User: The target is an SRPBCC family protein from Rhodospirillales: MPETRTFDDVSPETWERIKAVGRDEHGTVFDPPDAATGTGTTATPVGTIVIAYTFEPETRRLSYSIEHKPFLVPESMIWNGIARTVDDCRHG
The starting binder is an antibody Fv: VH: EVQLQQSGAELVKPGASVKLSCKASGYTFTTGYMHWVKQRPGRGLEWIGRIRLSSGYIKYNEKFKSKATLTVDKPSSTAYMQLSSLTSEDSAVYYCARSSGFLIFGLDYWGQGTTLTVSS VL: QAVVTQESALTTSPGETVTLTCRSSTGIITEDSYVNWVQEKPDHLFTGLIGGYNSRLPGVPARFSGSLIGNKAALTITGAQTEDEAIYFCALEVVRQIVFGGGTKLTVL

Here is the predicted structure of the unmutated complex.
Amino acid sequence: MPETRTFDDVSPETWERIKAVGRDEHGTVFDPPDAATGTGTTATPVGTIVIAYTFEPETRRLSYSIEHKPFLVPESMIWNGIARTVDDCRHG
Amino acid sequence: EVQLQQSGAELVKPGASVKLSCKASGYTFTTGYMHWVKQRPGRGLEWIGRIRLSSGYIKYNEKFKSKATLTVDKPSSTAYMQLSSLTSEDSAVYYCARSSGFLIFGLDYWGQGTTLTVSS
Amino acid sequence: QAVVTQESALTTSPGETVTLTCRSSTGIITEDSYVNWVQEKPDHLFTGLIGGYNSRLPGVPARFSGSLIGNKAALTITGAQTEDEAIYFCALEVVRQIVFGGGTKLTVL
Repeated sequence: MPETRTFDDVSPETWERIKAVGRDEHGTVFDPPDAATGTGTTATPVGTIVIAYTFEPETRRLSYSIEHKPFLVPESMIWNGIARTVDDCRHG
Repeated sequence: EVQLQQSGAELVKPGASVKLSCKASGYTFTTGYMHWVKQRPGRGLEWIGRIRLSSGYIKYNEKFKSKATLTVDKPSSTAYMQLSSLTSEDSAVYYCARSSGFLIFGLDYWGQGTTLTVSS
Repeated sequence: QAVVTQESALTTSPGETVTLTCRSSTGIITEDSYVNWVQEKPDHLFTGLIGGYNSRLPGVPARFSGSLIGNKAALTITGAQTEDEAIYFCALEVVRQIVFGGGTKLTVL
């Protein structure tokens, strides 16, 4: 069962910044592109990462789960990248 | 090969400001972070902050939040750190260091350091 | 504020295996601590060795490995060489701040 991690204090503006970083830095494809619930797919040299997300604008809460990752990529690296992006976008 | 070339040594007076530069080459200056680190004898290494290259988003060490200002100029592949209201406590060697990518985070390449001397 | 503690100095010999450690005052170092190991050679030459606590960075010799041991992060040099004489810093992220340890001076005799 995939672990879910929740990030508090994520405004709608912060969420848009997070998505923009994903698109601009990693080529992440969001499907559906404008829905509060969906997936972000990122192709890497060692395989595909698929992250499911749910954004709750009223509670300012963003939840992620890792649906798919390359075998050789530890989950901790993915979570660390996510956490840094969320933190940066809250303060940018 | 990846190189970070820092600007030359600075001798400045207390109360002044200085802008240090770090020019990157050998990779695409579009993703990851540039970090800045202070080294004083007997004081070890202090992390000043990092700037995310794609967005310009910055995280500062709280100790340096009012002292340092980080910027990037993407066309010239150059990161900058401005230090303001200089005192003798700011005399140090300052390094830029990059961290790469989404998957592996590490301070992999470092500049050669810039010596700053604040003297009256 | 967190204090990151390393051995101040260690001595080894060529061909020996040596392990350097890194401990945080605020708790257990985990894979979420973003552990990095950096080498400083005598002319202020800094090189990244390990990121993500156990991943060798580009160009780093295979004799360097990173791990978590108990509550600490560890850098192991298996078959130390004379050119490994250097100062080794760990760095980790604690409460959204990067904190360096004091550095371990490794002497290879």
How does it sit?

Expert: All structures and binding effects here are computed, not measured. Numbering is sequential along each chain. Binder residues are marked heavy or light, and all others are the target's.

The Fv lies mainly against helices. Heavy Arg52 forms salt bridges with Glu25 and Asp88 and hydrogen-bonds to Thr85. Heavy Tyr33 and Arg50 also engage Asp88, while heavy Phe102 rests on His26. Light Tyr34 lies against Asn80 and Arg84, light Glu93 pairs with Arg84, and light Arg96 with Asp87.

User: What happens with leucine in place of heavy Tyr57, glycine in place of light Asp32 and phenylalanine in place of light Tyr34?

Expert: The design is predicted to bind more weakly. Heavy Leu57 keeps the tyrosine's contacts with Asp88, Cys89 and Gly92. Light Gly32 trades a salt bridge with Arg5 for a backbone hydrogen bond to Asn80. Light Phe34, lacking a hydroxyl, loses hold of Asn80 and Arg84. The lost polar contacts may matter, but no mutation can be singled out.

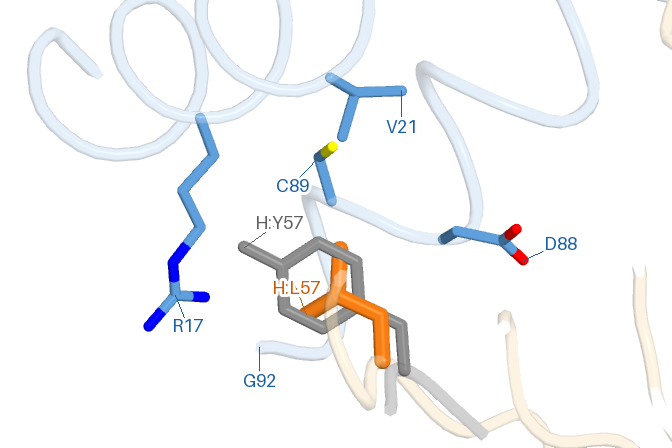
Leucine in place of heavy Tyr57 near Asp88, Cys89 and Gly92, with the old side chain gray, the new one orange and target residues blue. Throughout, dashed lines are the polar contacts of just the one model drawn; the text follows the consensus of the predictions, so the two can differ.

User: And aspartate in place of heavy Thr31?

Expert: Weaker binding is predicted. The threonine, in CDR-H1, rests against Glu25, whereas aspartate hardly reaches it. The two negative charges probably repel.

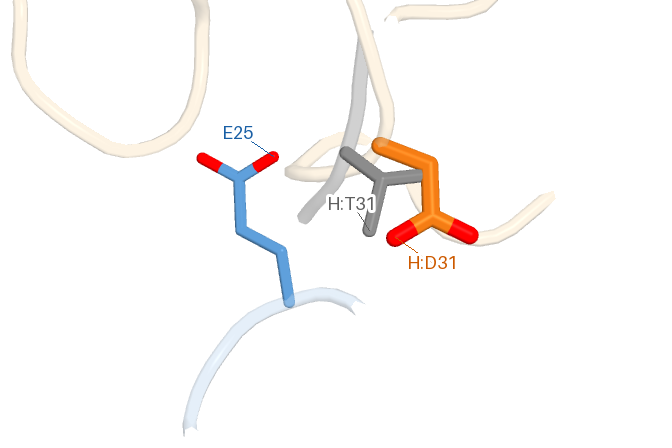
Aspartate in place of heavy Thr31, beside Glu25.

User: What about phenylalanine in place of both heavy Tyr57 and heavy Leu103, with arginine in place of light Tyr34?

Expert: This combination is also predicted to bind more weakly. Heavy Phe57 adds contact with Arg17, and heavy Phe103 settles against Ile49 and Met77, which the leucine only grazes. Light Arg34 hydrogen-bonds to Asn80 but brings positive charge close to Arg84. That repulsion is a plausible cause, though it is not tested alone.

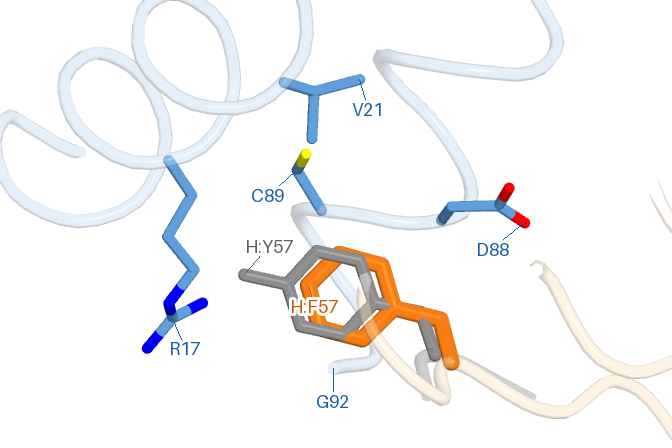
Phenylalanine in place of heavy Tyr57, with Arg17, Asp88, Cys89 and Gly92.

User: How does histidine in place of heavy Leu103 fare?

Expert: The prediction is weaker binding. From CDR-H3, the leucine brushes Thr44, Ile49, Val73 and Met77, while histidine brushes only Met77. A polar ring likely suits this mostly hydrophobic patch poorly. Light Glu31 also leaves Ser76.

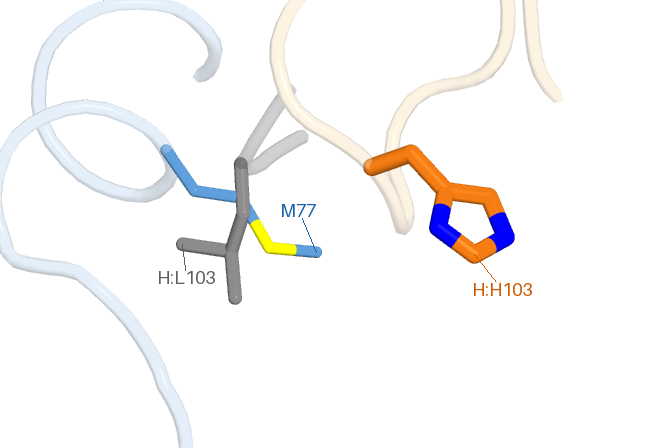
Histidine in place of heavy Leu103 near Met77, with the old binder overlaid on the new pose.

User: And glutamate in place of light Tyr34?

Expert: It is predicted to bind more tightly and becomes the baseline. Like the tyrosine, this CDR-L1 glutamate hydrogen-bonds to Asn80, but it replaces packing against Arg84 with a salt bridge. Heavy Arg50 also no longer crowds Arg84. Charge pairing probably explains the gain, which fits the earlier results with phenylalanine and arginine here.

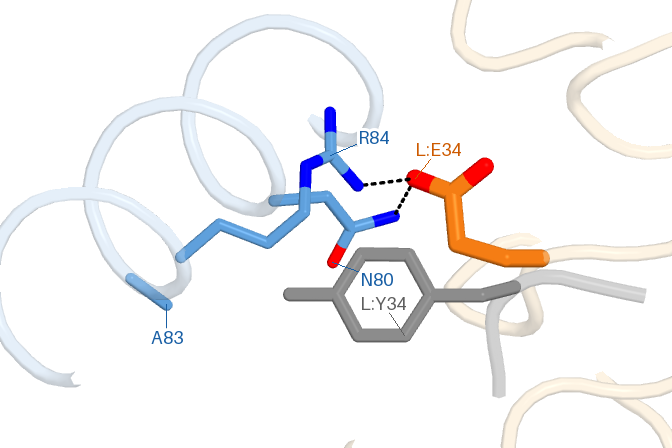
Glutamate in place of light Tyr34, with Asn80, Ala83 and Arg84.

User: What does serine in place of heavy Arg52 do?

Expert: The design is predicted to bind far more weakly. The CDR-H2 arginine links Glu25, Thr85 and Asp88, and a short, neutral serine cannot be expected to span them. No reliable binding arrangement emerges, so the new contacts are unknown.

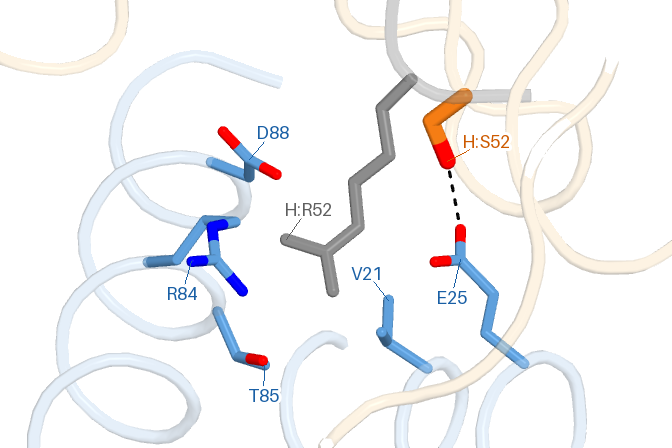
Serine in place of heavy Arg52, with Glu25, Thr85 and Asp88.

User: Suppose serine in place of heavy Arg52 comes with glycine in place of heavy Ser54 and serine in place of light Asp32?

Expert: Predicted binding is again much weaker than the baseline's. Heavy Ser52 only skims Glu25 and Asp88, and heavy Gly54 gives up a hydrogen bond to Glu25. Light Ser32 keeps the baseline's backbone bond to Asn80. Losing the arginine could account for the drop, given the previous round.

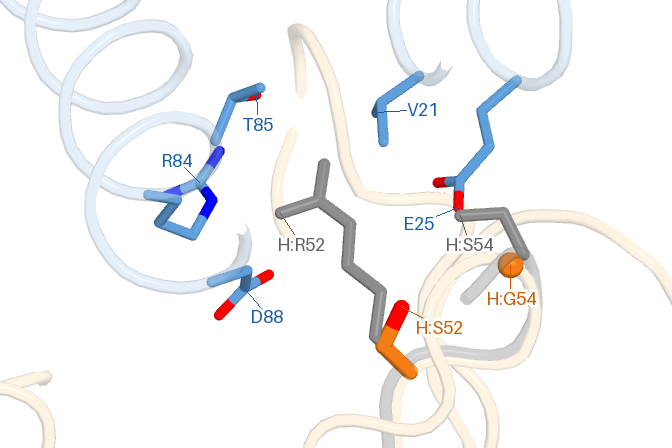
Serine in place of heavy Arg52 and glycine in place of heavy Ser54, near Glu25 and Asp88.

User: And lysine in place of heavy Tyr33, serine in place of heavy Arg52 and glutamine in place of light Glu31?

Expert: These too are predicted to bind far more weakly. In the baseline, heavy Tyr33 hydrogen-bonds to Asp88, and the backbone of light Glu31 to Ser76. The variant's placement is too uncertain to read contacts from. A nearby lysine apparently does not make up for the missing arginine.

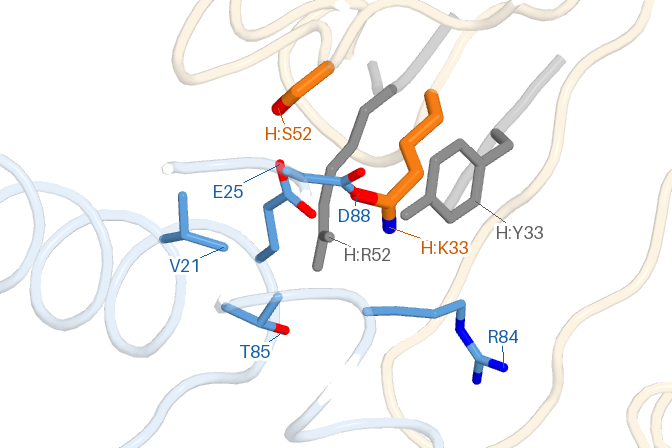
Serine in place of heavy Arg52 and lysine in place of heavy Tyr33, with Glu25, Arg84 and Asp88.

User: What about histidine in place of heavy Tyr57?

Expert: Predicted binding is about the same, so the baseline stays. The tyrosine lies against Asp88 and Gly92, the histidine against Asp88 and Cys89. Either ring seems able to cover this helix end.

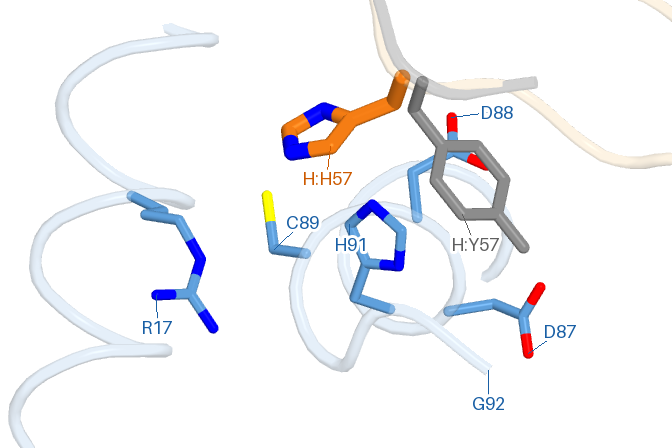
Histidine in place of heavy Tyr57, with Asp88, Cys89 and Gly92.

User: And proline in place of heavy Phe102?

Expert: Little changes in predicted binding, and the mutation is not kept. The smaller proline retains contact with His26 but loses Ile49, suggesting that a large aromatic ring is dispensable at this CDR-H3 position.

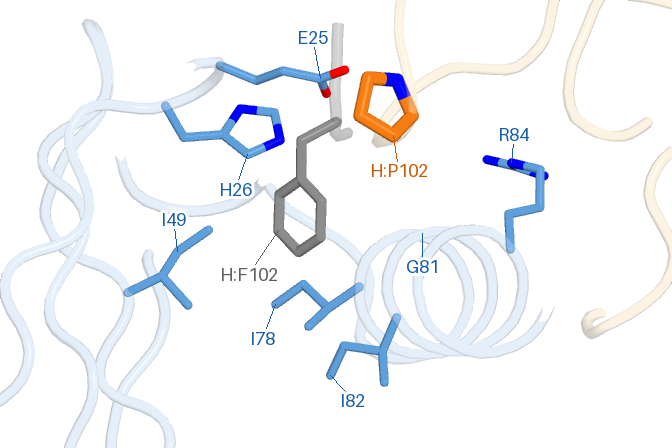
Proline in place of heavy Phe102, with His26 and Ile49.

User: How about asparagine in place of heavy Arg52?

Expert: Far weaker binding is predicted, with no dependable placement on the target. Asparagine can hydrogen-bond, but like serine it lacks the reach and positive charge that probably let arginine hold Glu25 and Asp88 together.

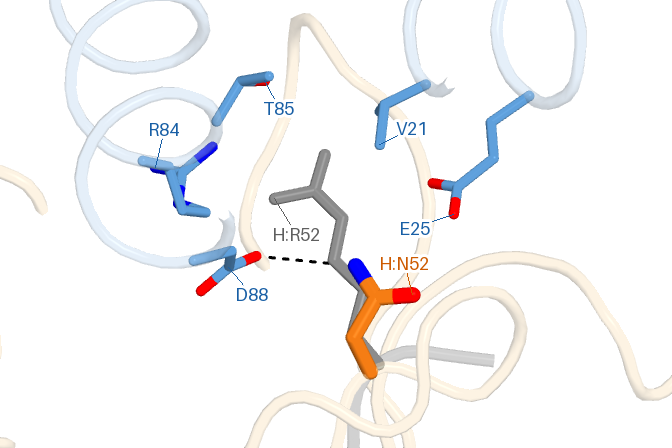
Asparagine in place of heavy Arg52, with Glu25, Thr85 and Asp88.

User: What does serine in place of light Val94 do?

Expert: This design is predicted to bind more tightly and is the new baseline. Neither side chain makes lasting contact with the target from this CDR-L3 position. Elsewhere, heavy Lys59 gains a salt bridge with Asp88, heavy Phe105 meets Met77 and light Glu31 meets Ser76, while heavy Leu103 leaves Val73. The effect may be indirect, but the contacts do not show how.

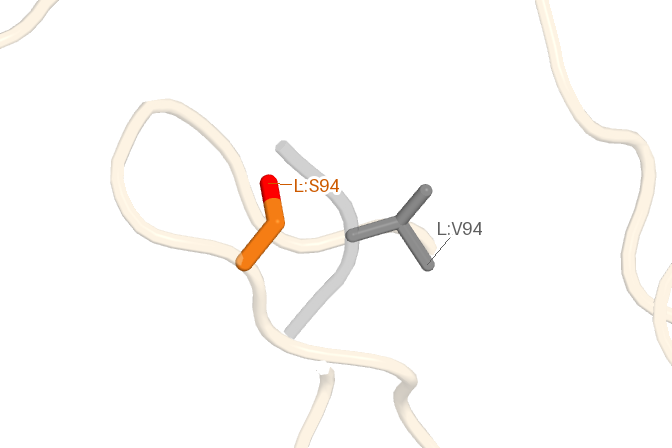
Serine in place of light Val94, with no target residue close enough to draw.

User: And isoleucine in place of heavy Thr31?

Expert: Predicted binding holds roughly level, and the baseline stands. Isoleucine loses most of the contact with Glu25, as aspartate does. Since only aspartate is predicted to weaken binding, its charge looks like the problem.

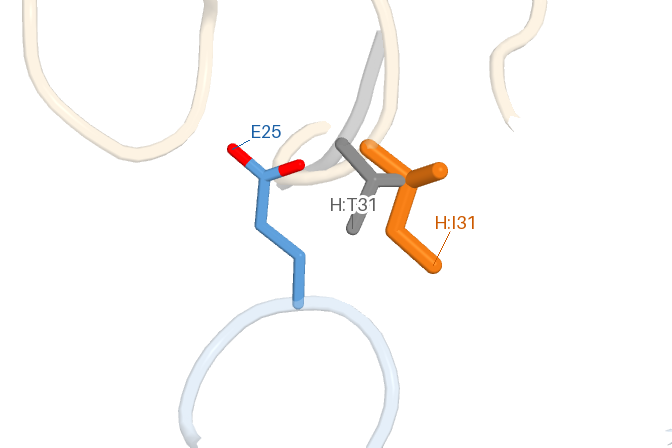
Isoleucine in place of heavy Thr31, beside Glu25.

User: What about aspartate in place of heavy Ser99, glycine in place of heavy Ser100 and glutamine in place of light Glu93?

Expert: Together they are predicted to bind more tightly, and all join the baseline. Heavy Asp99, in CDR-H3, forms a salt bridge with Arg84, where the serine has no regular contact. Heavy position 100 stays clear of the target, and light Gln93 only grazes Arg84, like the baseline's glutamate. Meanwhile, light Glu34 loses its bridge to Arg84, and heavy Arg50 is near that arginine again. Arg84 thus changes acidic partners, perhaps favorably, but the credit belongs to the set.

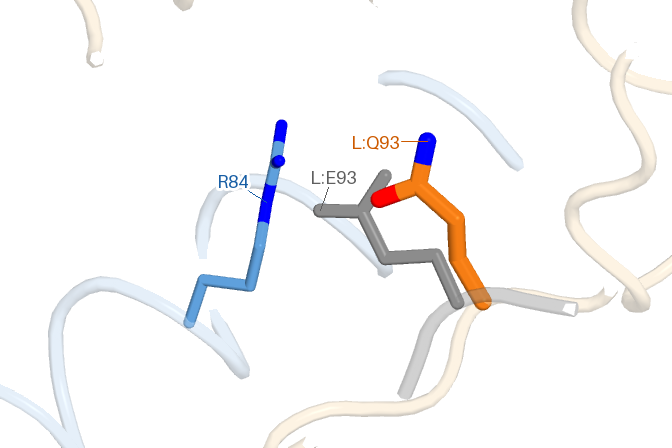
Glutamine in place of light Glu93, beside Arg84.

User: And alanine in place of light Ile28?

Expert: Predicted binding is essentially unchanged, so isoleucine stays. Neither residue engages the target from this part of CDR-L1.

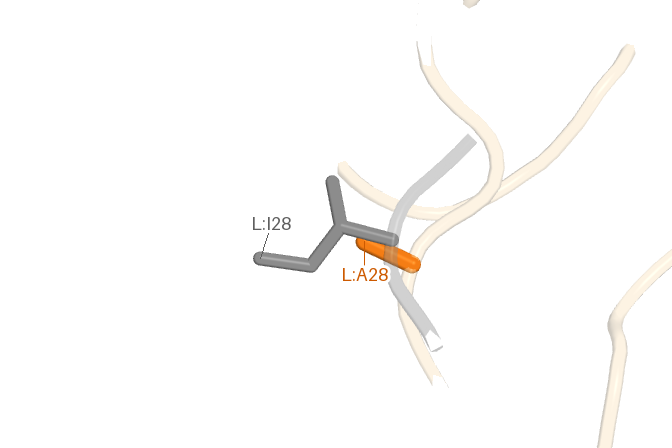
Alanine in place of light Ile28, with no target residue close enough to draw.

User: Which design is best overall?

Expert: It carries heavy Asp99 and Gly100 with light Glu34, Gln93 and Ser94, and is predicted to bind far more tightly than the start: VH: EVQLQQSGAELVKPGASVKLSCKASGYTFTTGYMHWVKQRPGRGLEWIGRIRLSSGYIKYNEKFKSKATLTVDKPSSTAYMQLSSLTSEDSAVYYCARDGGFLIFGLDYWGQGTTLTVSS VL: QAVVTQESALTTSPGETVTLTCRSSTGIITEDSEVNWVQEKPDHLFTGLIGGYNSRLPGVPARFSGSLIGNKAALTITGAQTEDEAIYFCALQSVRQIVFGGGTKLTVL

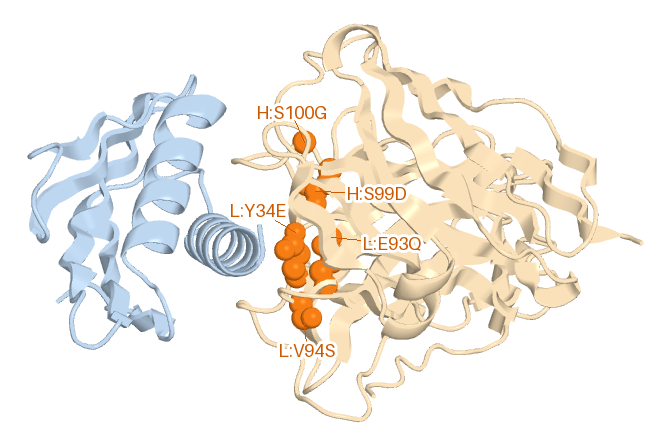
The final complex, with the target pale blue, the binder pale orange and side chains that differ from the start as orange spheres.

User: What does this target want from a binder?

Expert: The predictions favor matched charges above all. Keep arginine at heavy position 52, between Glu25 and Asp88, supported by hydrogen bonds from heavy Ser54 and Tyr33. Heavy Arg50, heavy Lys59 and light Arg96 supply further positive charge for the Asp87 and Asp88 patch.

Arg84 appears to want an acidic partner: first light Glu93, then light Glu34, and heavy Asp99 in the final design. The patch around Ile49 and Met77 favors a hydrophobic residue such as heavy Leu103. Heavy position 57 tolerates histidine, and heavy position 102 proline.

The predictions argue against short, neutral residues at heavy position 52, an acid at heavy position 31, histidine at heavy position 103 and, less certainly, a positive charge at light position 34.